A minibinder against a Spaetzle domain-containing protein from Cicadellinae

The binder covers a surface of strands and flanking loops on this Spaetzle domain-containing protein from Cicadellinae, where aromatic and aliphatic side chains lie among charged ones. The 63-residue minibinder meets it with two helices and a long C-terminal loop. All structures and binding effects here are inferred by computation, not observed.

Target sequence: MAMFRAIVLLMAVTTSRAARGGSDSHCLNLPKINRNLRDVFCDQPLYANIIQRNEFTEMLDNICVTYFPLPDDPNTYHIYISRTYCDGSHAVRSYYQVDVEPGMVMAGNPDVTYLYTYFAYAGCSTDLIYRCTLFGEADAEDPYVYGISPICNPIGLSCLRKVQEILEENGLGDLEFYVLPQKLPYRCISQRACVVPSNNNQFYKSVGLPGPINPL

Starting binder: MKLKKFSDEEIDKIFGNSPNLKKAFIRLWEIFKVLVDLADKGVDVSGLAVGFKEEDKDSDFFL

Each mutant is compared with the parent sequence, the best design up to that point. Substitutions always refer to the binder.

1. The mutant N20K, S59N, F61W scores above the starting design and becomes the parent sequence. In the C-terminal loop, F61 contacts only target R93, whereas the larger W61 also reaches I81, R83, A91 and V92. Nearby, N59 gains a hydrogen bond to target N109, and in helix 2, K20 forms a salt bridge with target E101. The broad indole plausibly helps, although no substitution is tested alone.

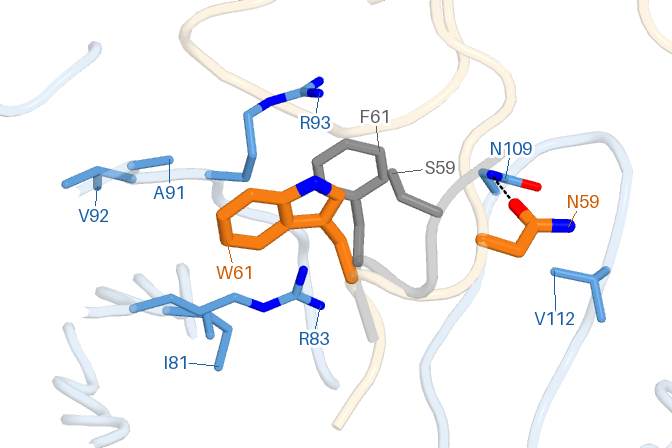
F61W and S59N near target I81, R83, R93 and N109, with old side chains gray, new ones orange and target residues blue. In every panel, a dashed line is a polar contact in that particular model; a bond that most other predictions lack is treated as absent in the text.

2. With K4L, F15W and L28Y, predicted binding is weaker. The N-terminal loop loses the contact between K4 and target F135, while W15 in helix 1 retains target L134. In helix 2, Y28 gives up leucine's contacts with target Y96 and V98 and hydrogen-bonds to N109, V112 and T113. These polar gains may not repay the lost nonpolar contact.

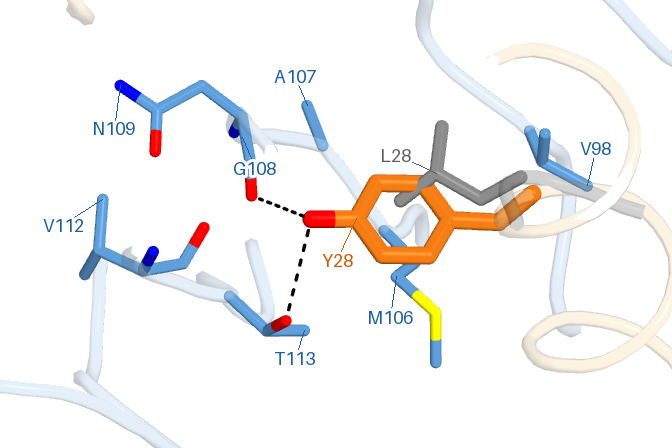
L28Y among target M106, N109, V112 and T113.

3. The helix 2 pair L28F and L35I is disfavored by the calculation. F28 keeps leucine's partners, target Y96, V98, M106 and A107, and adds G108, which binder F32 loses. I35, like L35, touches target Y96. The ring may crowd its neighbor, or beta-branched isoleucine may suit the helix less well.

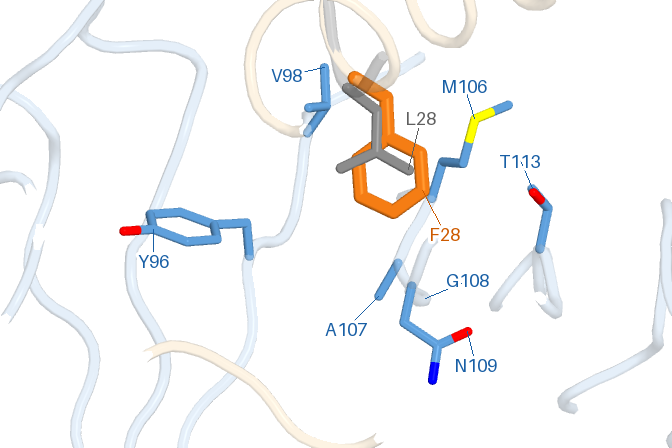
L28F beside target Y96, V98, M106 and G108.

4. Combining F25H, D56L and L63A gives a mutant that scores below the parent sequence. In helix 2, F25 rests against target M106 and T113, but histidine only grazes the surface. In the loop, L56 trades a salt bridge with target R93 for contact with V92, and terminal A63 loses target I81 and Y146. The binder shifts, and any of these losses could contribute.

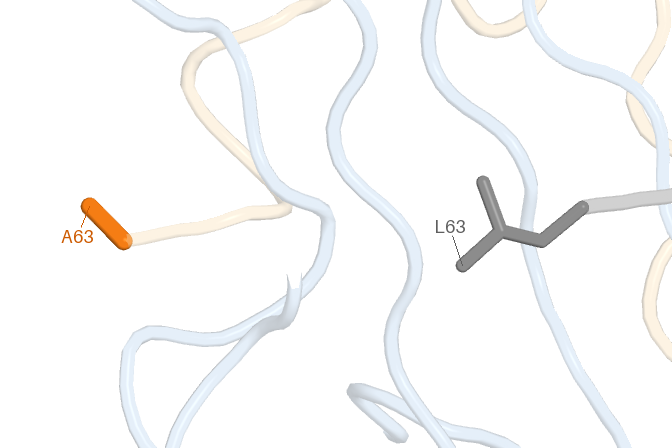
L63A, with the old binder overlaid on the new pose and no target residue near enough to draw.

5. Predicted binding weakens with F25M and I31M, both in helix 2. M25 keeps target M106 but loses T113, while M31 extends from target Y96 to L70 and T76. Flexible methionines may cost more to order than the added reach returns.

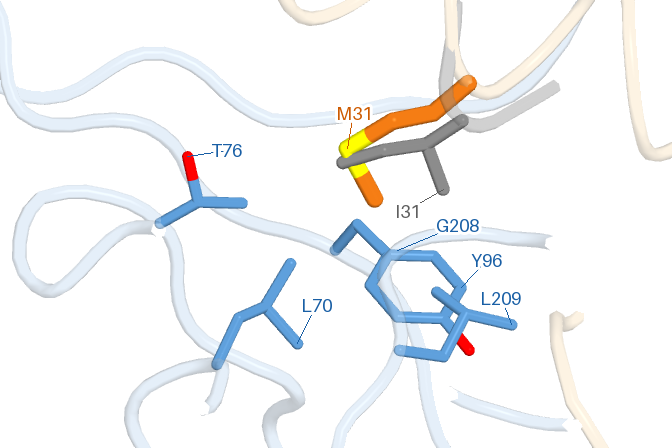
I31M near target L70, T76 and Y96.

6. The calculation disfavors I31R with W61V. R31 retains target Y96 and adds L70 and a salt bridge to D72. The small V61 leaves tryptophan's site around target I81 and R93 for F56, T57 and P143, and the binder repositions. Vacating that site probably outweighs the new charge pair, though arginine may carry its own cost.

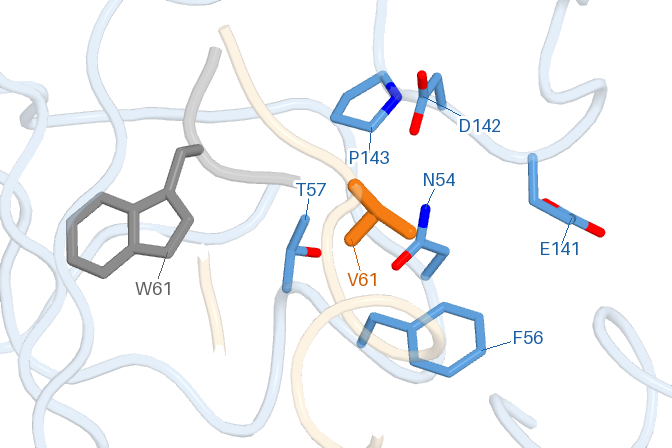
W61V near target F56, T57 and P143, with the old binder overlaid on the new pose.

7. The mutant K13E, N59D scores about level with the parent sequence, which is retained. In helix 1, K13 only brushes target S23, so glutamate has little to lose. D59 exchanges the hydrogen bond to target N109 for contact with F56 and a salt bridge to R83, apparently an even trade.

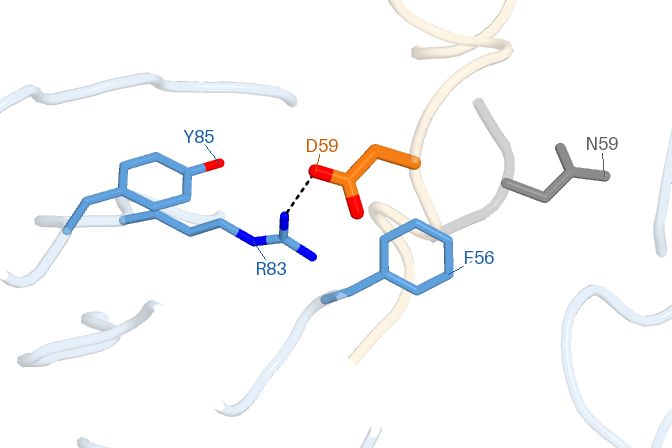
N59D near target F56, R83 and Y85, with the old binder overlaid on the new pose.

8. Together, the loop substitutions L48F and L63A weaken predicted binding. F48 keeps a backbone hydrogen bond to target H78, loses that to S94, and moves from Y204 to I213. Alanine again gives up target I81 and Y146 as the binder shifts. The recurrence suggests that the terminal side chain helps anchor the loop.

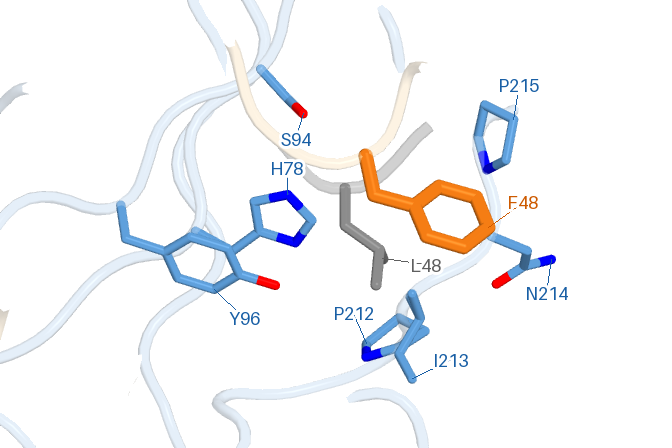
L48F near target H78, S94 and I213.

9. F15V with F52L leaves predicted binding essentially unchanged, and neither is carried forward. V15 only skims target L134, which phenylalanine contacts, and L52 in the loop lets go of target N109 and P110. Binder V50 gains contact with P110, perhaps compensating for the missing ring.

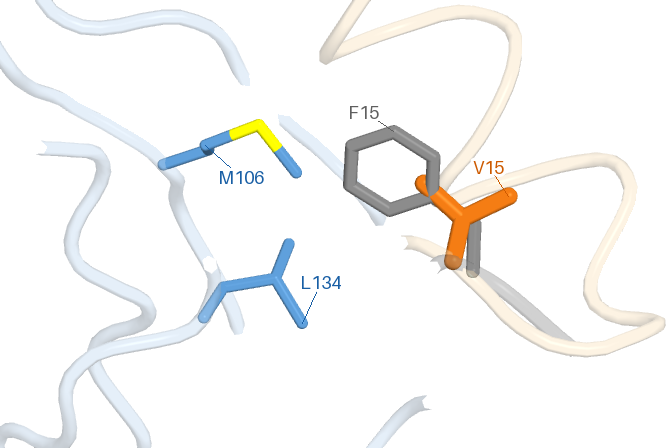
F15V beside target M106 and L134.

10. The mutant F25I, L28F, L63V scores far below the parent sequence. I25 loses target T113 and meets L134 and F135; F28 loses target Y96 and spreads to Q97, G108 and T113. V63 retains target Y146 but exchanges I81 for I63 and V65. The binder moves, and its F6 and I14 leave target F135. Side-chain shape seems to matter beyond hydrophobicity, but the individual effects cannot be separated.

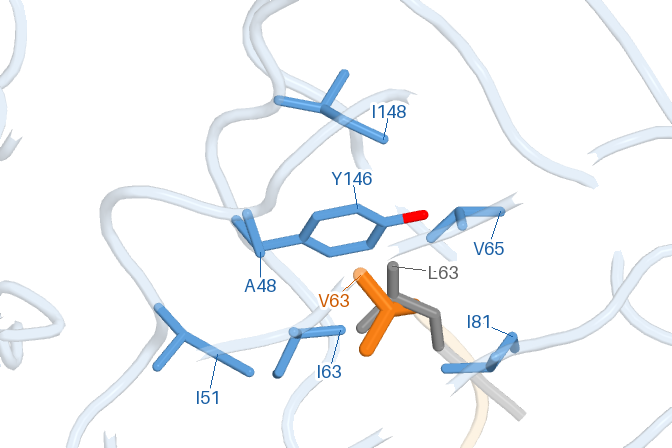
L63V among target I63, V65, I81 and Y146.

11. The calculation is largely indifferent to L3V with F15M, so the parent sequence stands. The shorter V3 loses target P110, while M15 preserves the contact with target L134. This N-terminal region appears tolerant of modest nonpolar changes.

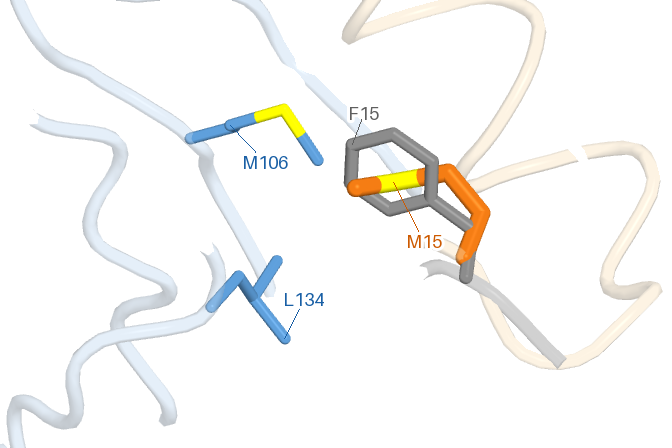
F15M beside target M106 and L134.

12. Predicted binding is stronger with K20N and G47K, and both enter the parent sequence. The restored N20 replaces the salt bridge to target E101 with a hydrogen bond and regains V100. In the loop, K47 loses glycine's backbone hydrogen bond to target S94 and makes only glancing contact with Y80 and S94. These contacts do not clearly explain the gain.

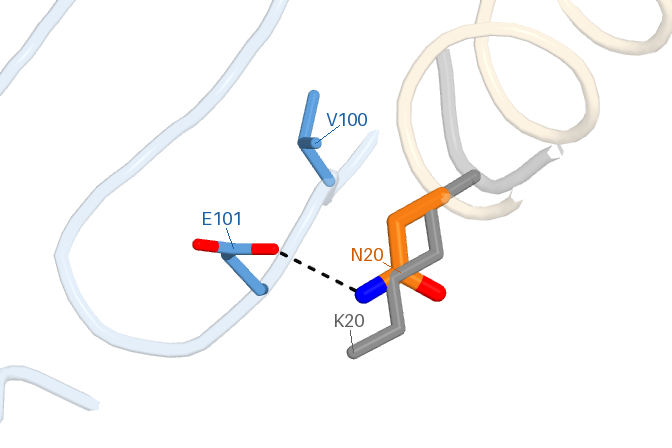
K20N beside target V100 and E101.

13. The combination I14L, L35Q, K57I is disfavored by the calculation. Position 14 in helix 1 has no stable target contact before or after. Q35 sets a polar amide against target Y96 in place of leucine, and I57 in the loop cannot keep lysine's salt bridge to target D111. Either change could underlie the decline and the accompanying movement of the binder.

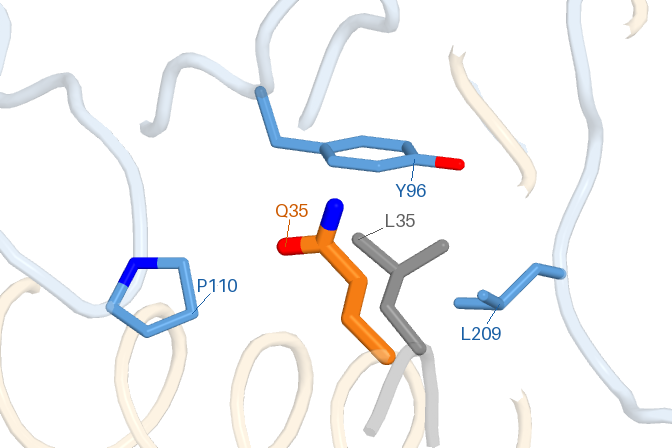
L35Q near target Y96, P110 and L209.

14. W29R with F52L scores below the parent sequence. In helix 2, W29 lies against target P110, whereas arginine hydrogen-bonds to its backbone. L52 keeps target P110 but loses N109, and binder K57 loses its salt bridge. Since F52L is tolerated in mutant 9, loss of the aromatic–proline contact is the likelier cause, though the backgrounds differ.

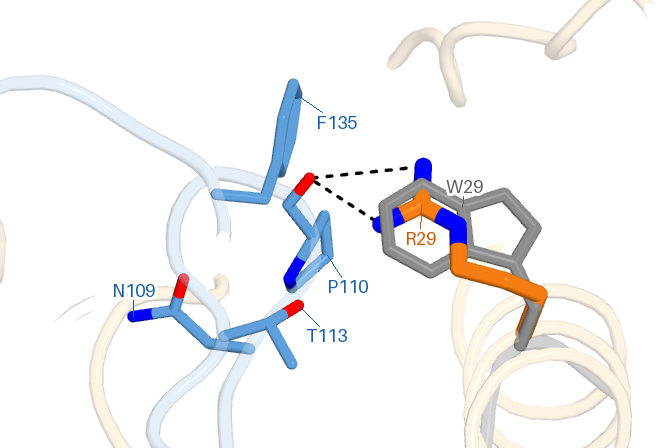
W29R near target N109, P110 and F135.

15. The calculation favors F15V with D60S, and both are kept. Like aspartate, S60 touches target F56, but it hydrogen-bonds to R83 through its side chain, where D60 uses its backbone. F15 has no stable contact in this parent sequence, and V15 only brushes target G21, G22 and L134. Neighboring binder K13 and I14 gain backbone hydrogen bonds to target S23 and G22, respectively, perhaps because valine leaves that loop room to approach.

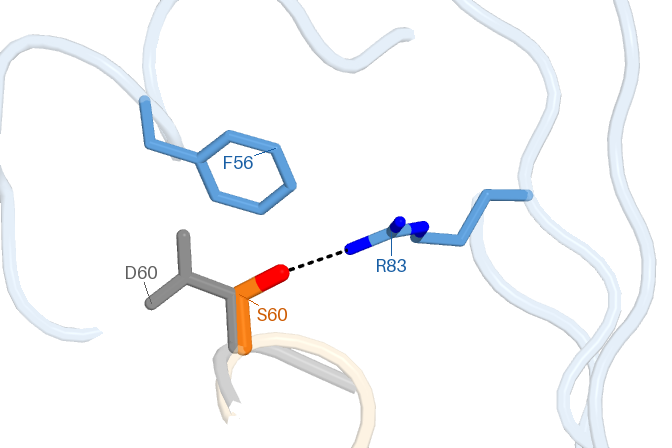
D60S beside target F56 and R83.

Mutant 15 is the best design overall and scores far above the start, with a confidently predicted interface. It differs from the start by F15V, G47K, S59N, D60S and F61W.

Final binder: MKLKKFSDEEIDKIVGNSPNLKKAFIRLWEIFKVLVDLADKGVDVSKLAVGFKEEDKDNSWFL

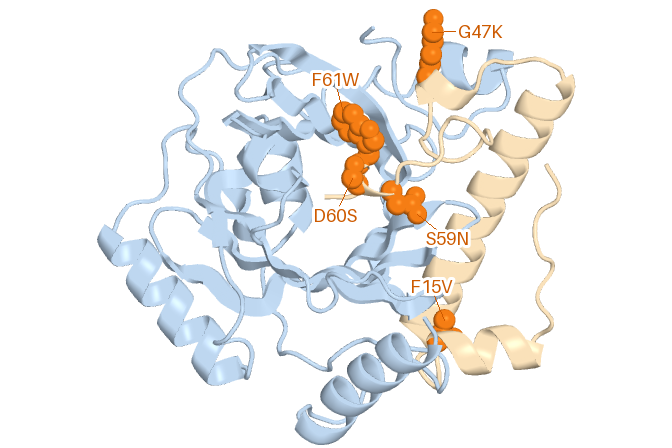
The final complex, with the target pale blue, the binder pale orange and side chains that differ from the start as orange spheres.

The predictions favor a closely fitted nonpolar face on binder helix 2: phenylalanine at 25 and leucine at 28 over target M106, aromatics at 29 and 32 against target P110, and aliphatic residues at 31 and 35 beside target Y96. In the C-terminal loop, they favor backbone pairing with target S94, a broad aromatic at 61 and leucine at 63 against target I81 and Y146. Polar partners complete the modelled fit: binder N20, D56, K57 and S60 meet target E101, R93, D111 and R83, respectively. Binder position 15 accepts smaller nonpolar side chains. Although substitutions are only tested in groups, the predictions argue against shrinking 61 or 63, placing aromatics at 28, replacing F25 or W29, and removing the charges at 56 and 57.